# Editing a nanobody against a TfoX N-terminal domain protein

The target is a TfoX N-terminal domain-containing protein from Dehalogenimonas, possibly a single domain of it.

Target sequence: MKWEKCSTELSATLAAATAGSPAQKRMMFGCPAYFINDNMVTGVHQSNIILRLSEADRRSMFKEFDEAAPFEPFSGRSMKEYLALPAVVSDNSTVFQSWLSKAFG

Starting nanobody: QVQLQESGGGLVQAGGSLRLSCAASGSISSDHIMGWYRQAPGKEREFVAAIPWVGYTDYADSVKGRFTISRDNAKNTVYLQMNSLKPEDTAVYYCAVQRFGRRSPDYWGQGTQVTVSS

Modelled complex:
Amino acid sequence: MKWEKCSTELSATLAAATAGSPAQKRMMFGCPAYFINDNMVTGVHQSNIILRLSEADRRSMFKEFDEAAPFEPFSGRSMKEYLALPAVVSDNSTVFQSWLSKAFG
Amino acid sequence: QVQLQESGGGLVQAGGSLRLSCAASGSISSDHIMGWYRQAPGKEREFVAAIPWVGYTDYADSVKGRFTISRDNAKNTVYLQMNSLKPEDTAVYYCAVQRFGRRSPDYWGQGTQVTVSS
């Protein structure tokens, strides 16, 4: 499996979207991750923006977007609290901001 | 609960090598990241390297290319191979365990001294 660096385009998008928020940025494994208190709420992994969402919000995302996926940074092992946003969401500023606000919630 | 037990520290000449080991007991799962930190006298504890259950590793810029972190999941053990050691690598090295998505480690070892003489 080829290991890809995180998208610089998505990294810039997320930096802009989190500007002025209380989130603290850290680079983790070469990719930006944003923390509220002790928990990552959003970040970039390869070609996806990652969100920490409630179970209810995760169910809503999966119901609405066929391409939404569990976050699996370790081949086949999902991180239950997180999901990887599909491009249809992250490329639409209004939709993306709505979901990002739920992660800060 | 996780308990961490480091070994492999010691005195070594500049340019030499050491291999640190850290055995973890208790519940280690696939969402745990294991890592190494170090603290020199009078300085803050700083990140050295981290390794998730599977996948890629992360390193501080100051040790890239010289240090290699590895992990044996069957033994719940993390290793730090330290090559081309320099006097500035002198520090107490701490093993650490952190759940993925947490900002900082949840569990720390007692530390092992590494001293690099010039």

The target's site combines strands carrying Arg26, Met28, Phe35, Asn39 and Met40 with loops carrying Trp3, Phe29, Asp38, Phe71, Phe74, Arg77 and Met79. All structures and binding outcomes here are computed with a model, not measured.

Each mutant is made from, and compared with, the current lead, initially the starting nanobody. Edits are always in the nanobody, whose binding loops are CDR1, CDR2 and CDR3. Numbering runs sequentially along each chain, without an antibody scheme.

## Val54Phe and Asp58Gln

Val54Phe with Asp58Gln is predicted to weaken binding. These CDR2 edits add bulk and remove a charge, but neither design can be placed reliably on the target, so contacts offer no explanation.

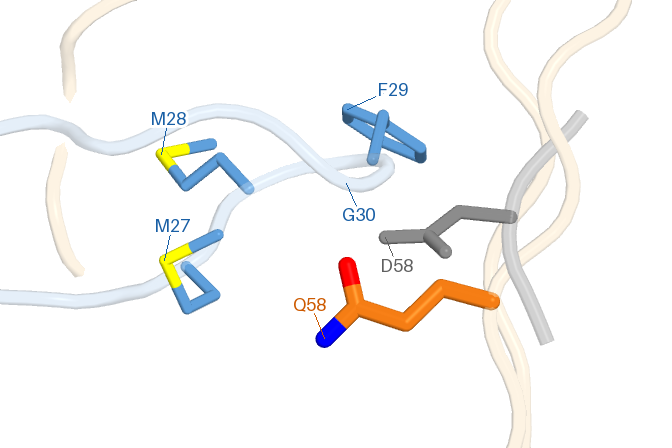
Asp58Gln, with the old side chain gray, the new one orange, and target Met27, Met28, Phe29 and Gly30 blue. Only one of the repeated predictions is pictured each time, with dashes for its possible hydrogen bonds; the text goes by what most predictions agree on, which may be fewer bonds.

## Val54Gly

Val54Gly leaves predicted binding about the same, and the current lead stays. Without a side chain, this CDR2 position only grazes target Phe74.

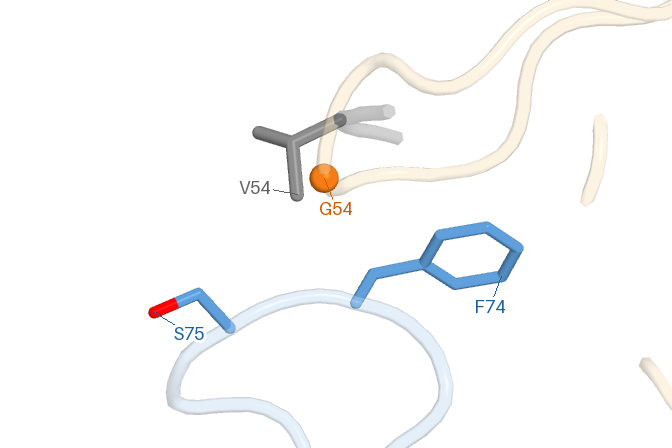
Val54Gly with target Phe74 and Ser75.

## Ser30Gln, Tyr56Phe and Gly101Ala

The mutant carrying Ser30Gln, Tyr56Phe and Gly101Ala scores below the current lead. Every CDR changes and the placement remains uncertain, so no single edit can be blamed.

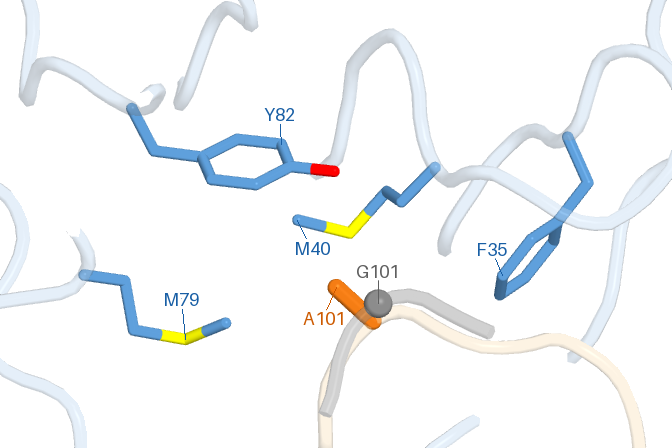
Gly101Ala with target Phe35, Met40, Met79 and Tyr82.

## Asp31Ser, Val54Pro and Tyr56Ile

With Asp31Ser, Val54Pro and Tyr56Ile, predicted affinity falls. CDR1 loses a charge, while CDR2 gains a rigid proline and loses an aromatic ring. There is again no dependable complex to interpret.

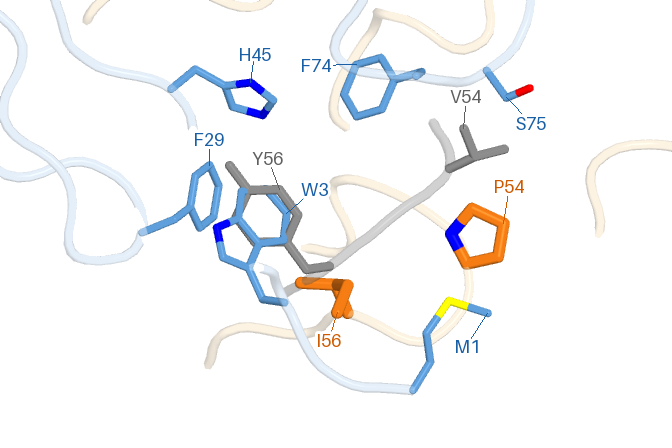
Tyr56Ile and Val54Pro with target Trp3, Phe29 and Phe74.

## Tyr56Ile, Asp58Asn and Arg103Pro

Tyr56Ile, Asp58Asn and Arg103Pro together give weaker predicted binding. CDR2 and CDR3 each lose a charge, but the binding geometry is too uncertain to suggest a cause.

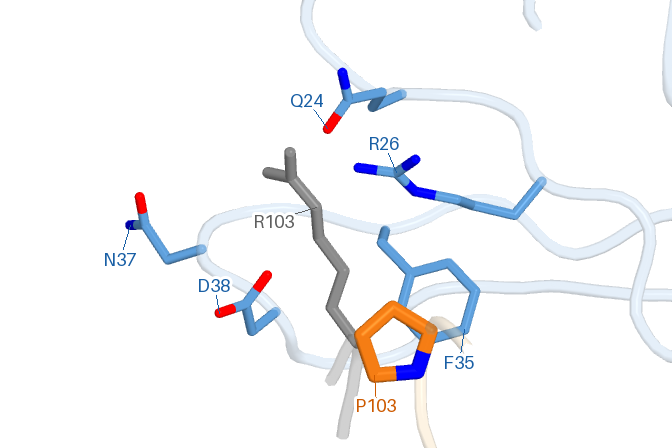
Arg103Pro with target Gln24, Arg26, Phe35 and Asp38.

## Pro52Asp

Pro52Asp is predicted to strengthen binding, and this mutant becomes the current lead. The nanobody now has a well-defined placement, with Asp52 in CDR2 against target Phe29. No salt bridge appears there, so the benefit may come from freeing the backbone of proline's constraint.

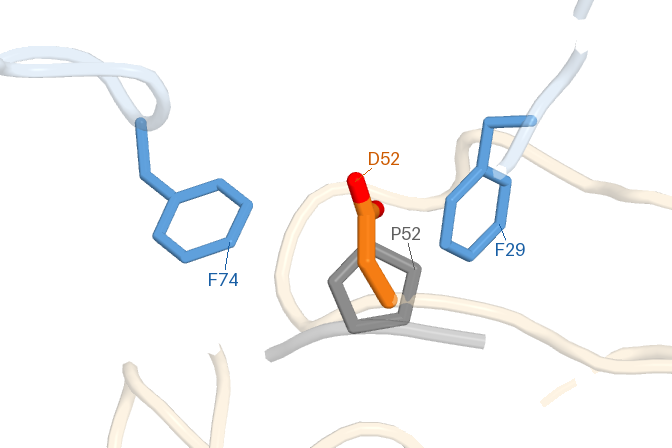
Pro52Asp with target Phe29 and Phe74.

## Phe100Ser and Arg102His

Phe100Ser with Arg102His scores far below the current lead. Before these CDR3 edits, Phe100 nestles among target Met40, Phe71, Met79 and Tyr82, and Arg102 hydrogen-bonds to target Asn39. Afterward, the placement becomes unreliable. A small polar serine probably suits that hydrophobic patch poorly, though histidine may share the blame.

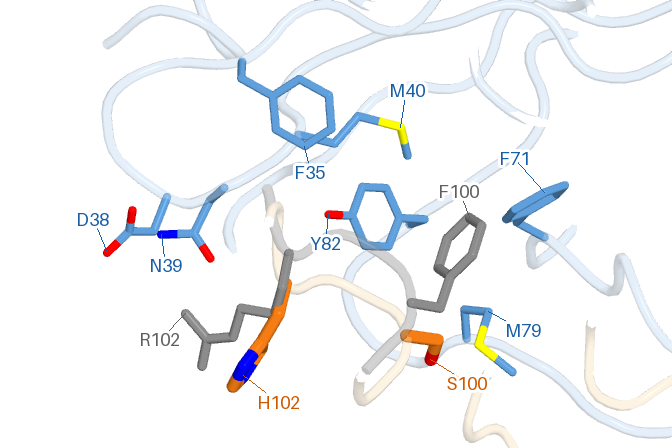
Phe100Ser and Arg102His overlaid on the earlier pose, with target Asn39, Met40, Phe71 and Met79.

## Asp52Gly, Val54Thr and Asp58Ser

With Asp52Gly, Val54Thr and Asp58Ser, predicted affinity falls sharply. In the current lead, Asp52 and Asp58 lie against target Phe29, Asp58 hydrogen-bonds to its backbone, and Val54 meets target Phe74. The mutant has no trustworthy placement, perhaps because shorter side chains at 52 and 58 loosen CDR2's hold.

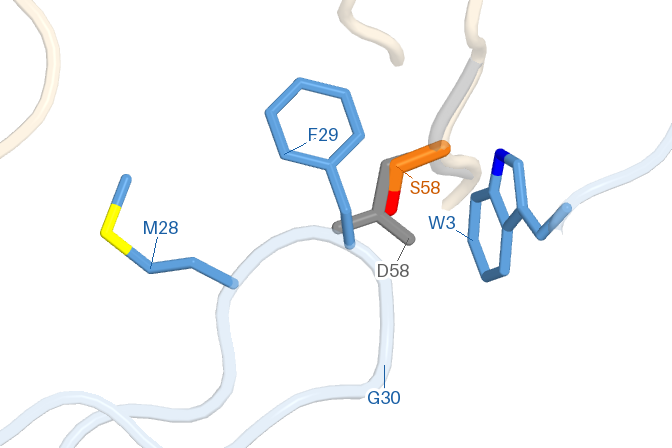
Asp58Ser overlaid on the earlier pose, with target Trp3, Met28, Phe29 and Gly30.

## Arg102Lys and Arg103Phe

Arg102Lys with Arg103Phe scores above the current lead, and both edits are kept. Lys102 preserves the hydrogen bond to target Asn39. Phe103 gives up arginine's hydrogen bond to target Gln24 but still lies against target Gln24, Phe35 and Asp38, and now against Arg26 too.

Elsewhere, nanobody Tyr37 and Ser104 gain hydrogen bonds to target Arg26 and Asp38 respectively, while Phe100 leaves target Tyr82. Removing a positive charge beside target Arg26 plausibly helps, although neither edit is tested alone.

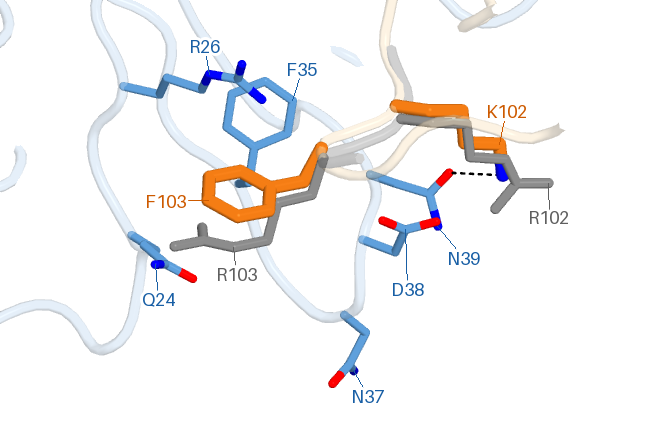
Arg103Phe and Arg102Lys with target Arg26, Phe35, Asp38 and Asn39.

## Tyr56Phe, Phe100Asn and Ser104Asn

Tyr56Phe, Phe100Asn and Ser104Asn make predicted binding much weaker. Beforehand, Tyr56 touches target Trp3 and Phe29, Phe100 occupies the hydrophobic patch, and the Ser104 backbone hydrogen-bonds to target Asp38. The mutant cannot be positioned with confidence. A polar residue at 100 is again a suspect, though other edits accompany it.

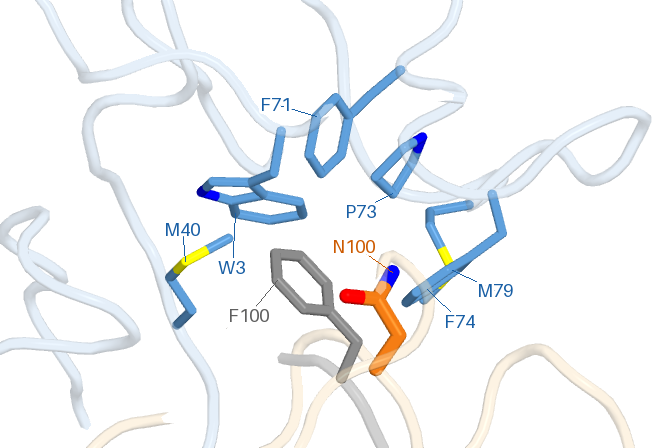
Phe100Asn overlaid on the earlier pose, with target Met40, Phe71 and Met79.

## Phe100Ile and Lys102Arg

Phe100Ile with Lys102Arg scores about level with the current lead and is set aside. Ile100 keeps target Met79 but exchanges target Met40 and Phe71 for Pro73 and Phe74. Arg102 retains the bond to target Asn39 and adds a salt bridge to target Asp38, a reminder that an attractive new contact need not bring a net gain.

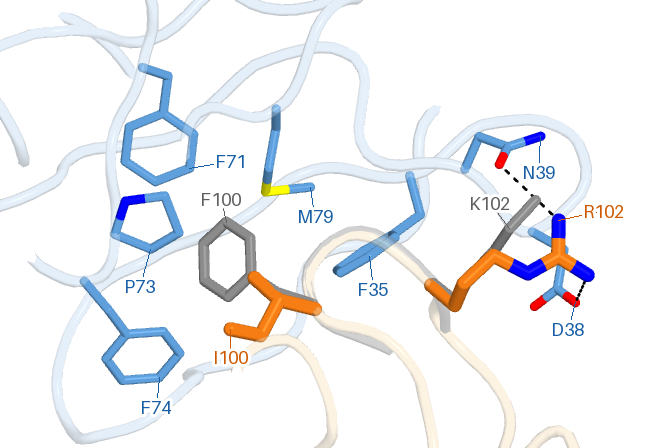
Phe100Ile and Lys102Arg with target Asp38, Asn39, Phe74 and Met79.

## Asp52Ile

Asp52Ile hardly changes predicted affinity, so aspartate stays. Asp52 by now only brushes target Phe29, whereas isoleucine rests against target Phe29 and Phe74. Nanobody Phe100 also shifts from target Met40 to Pro73. That such different residues serve about equally supports the idea that losing proline is what matters.

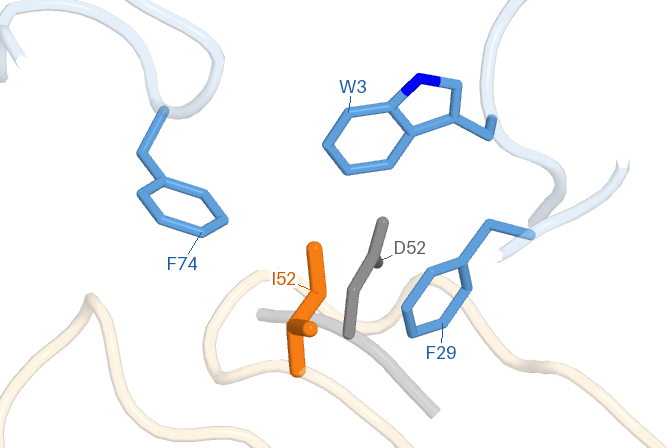
Asp52Ile with target Trp3, Phe29 and Phe74.

## Ser29Val and Phe100Leu

With Ser29Val and Phe100Leu, predicted binding is essentially unchanged, and neither is kept. Position 29 in CDR1 makes no lasting target contact either way. Leu100, like isoleucine, meets target Pro73, Phe74 and Met79, suggesting that hydrophobicity matters more here than an aromatic ring.

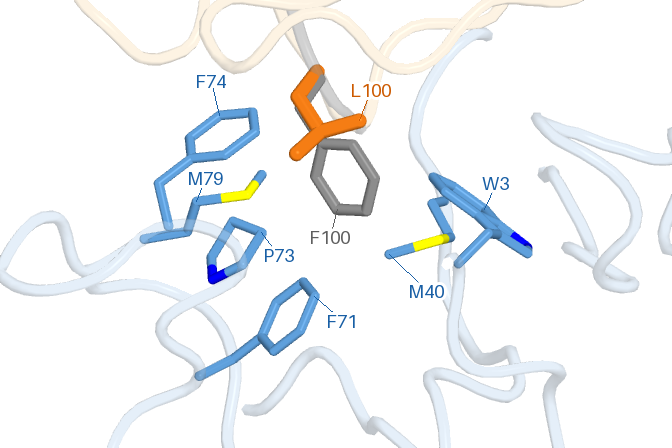
Phe100Leu with target Met40, Pro73, Phe74 and Met79.

## Val54Asp and Tyr56Leu

With Val54Asp and Tyr56Leu, predicted affinity rises, making this the current lead. Val54 only skims target Met1, whereas Asp54 hydrogen-bonds to the side chain and backbone of target Ser75. Leu56 keeps tyrosine's contacts with target Trp3 and Phe29, and nanobody Phe100 gains target Pro73. The new hydrogen bonds could explain the gain, but the edits' effects cannot be separated.

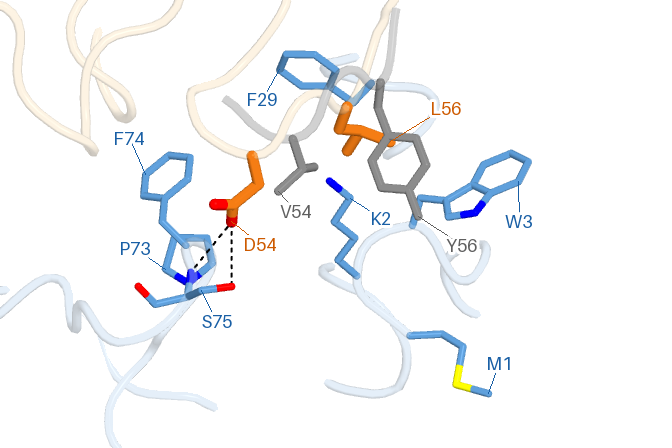
Val54Asp and Tyr56Leu with target Met1, Trp3, Phe29 and Ser75.

## Ile33Gln, Leu56Tyr and Ser104Thr

Ile33Gln, Leu56Tyr and Ser104Thr are together predicted to strengthen binding, and all carry forward. In CDR1, Gln33 trades contact with target Phe29 for Met28 and hydrogen-bonds to the target's Met27 backbone. The restored Tyr56 bonds to the target's Trp3 backbone and lies against Phe29 and Gly30. Thr104 adds a side-chain hydrogen bond to target Asp38.

Elsewhere, nanobody Phe47 meets target Arg26, and Asp52 leaves target Phe74 and bonds to the Phe29 backbone. Hydrogen bonds from nanobody Ser30 to target Arg77 and from Asp54 to the target's Ser75 backbone disappear. The gain may reflect this broad resettling.

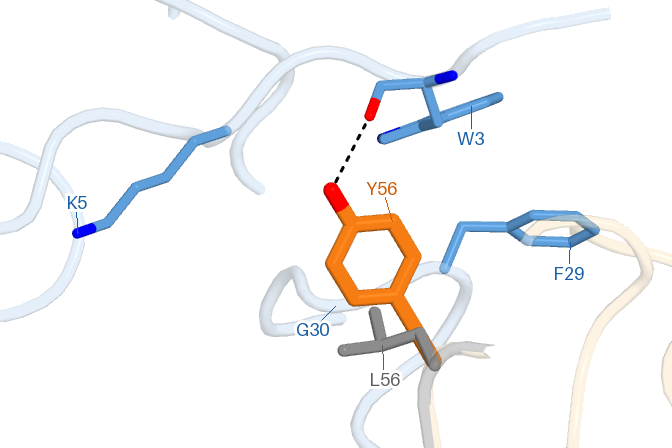
Leu56Tyr, with the old binder overlaid on the new pose, beside target Trp3, Phe29 and Gly30.

## Phe103Leu and Pro105Phe

Phe103Leu with Pro105Phe gives stronger predicted binding, and both are kept. Leu103 retains target Phe35 and Asp38 but loses target Gln24 and Arg26. Nanobody Thr104 swaps its hydrogen bonds to target Asp38 for simple packing, and Gln98 loses target Met28. Neither residue at 105 touches the target consistently, so the contacts do not explain the improvement.

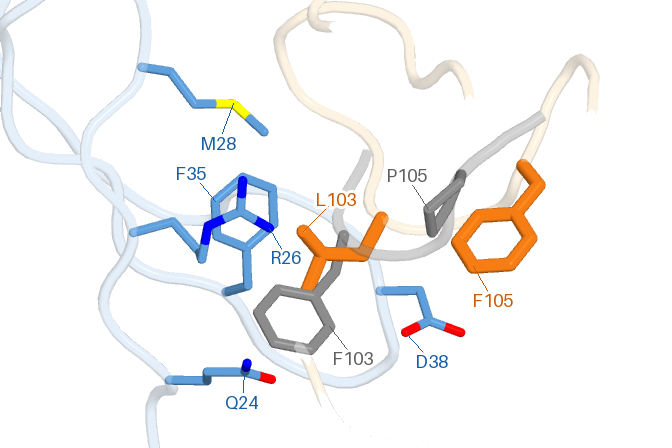
Phe103Leu and Pro105Phe with target Gln24, Arg26, Phe35 and Asp38.

## The final design

This last mutant is the best overall, scoring far above the start with a confidently predicted interface. It carries Ile33Gln, Pro52Asp, Val54Asp, Arg102Lys, Arg103Leu, Ser104Thr and Pro105Phe.

Final nanobody: QVQLQESGGGLVQAGGSLRLSCAASGSISSDHQMGWYRQAPGKEREFVAAIDWDGYTDYADSVKGRFTISRDNAKNTVYLQMNSLKPEDTAVYYCAVQRFGKLTFDYWGQGTQVTVSS

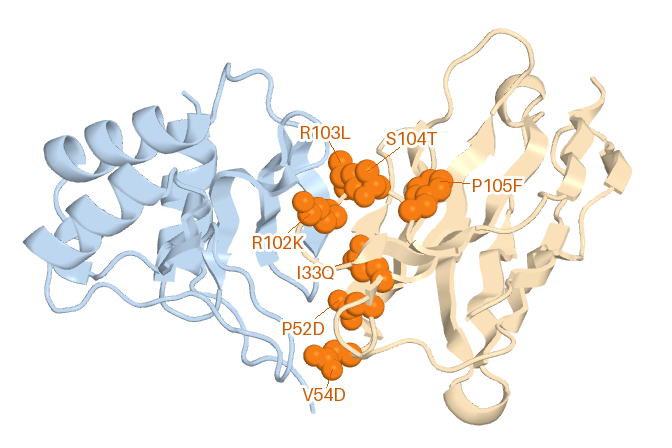
The final complex, with the target pale blue, the nanobody pale orange, and side chains that differ from the start as orange spheres.

## What this target wants

In CDR3, the predictions favor a sizeable hydrophobic residue at 100. The final phenylalanine touches target Trp3, Met28, Phe29, Met40, Phe71, Phe74 and Met79, and mutants with leucine or isoleucine hold their own. The backbones of Gly101 and Leu103 pair with those of target Met40 and Asp38. Lysine or arginine at 102 reaches target Asn39, and leucine or phenylalanine at 103 covers target Phe35.

Around target Arg26 and Met27, the predictions favor hydrogen-bonding partners: Gln33, framework Tyr37 and salt-bridging Asp58, with Phe47 alongside. In CDR2, they favor aspartate or isoleucine at 52 and tyrosine or leucine at 56 against target Phe29, plus Asp54, which ends up bonded to the target's Trp3 backbone. Asp31 in CDR1 forms a salt bridge with target Arg77.

They argue against proline at 52 and, less directly because the edits come in groups, against small polar residues at 100 or shortening 52 and 58 together.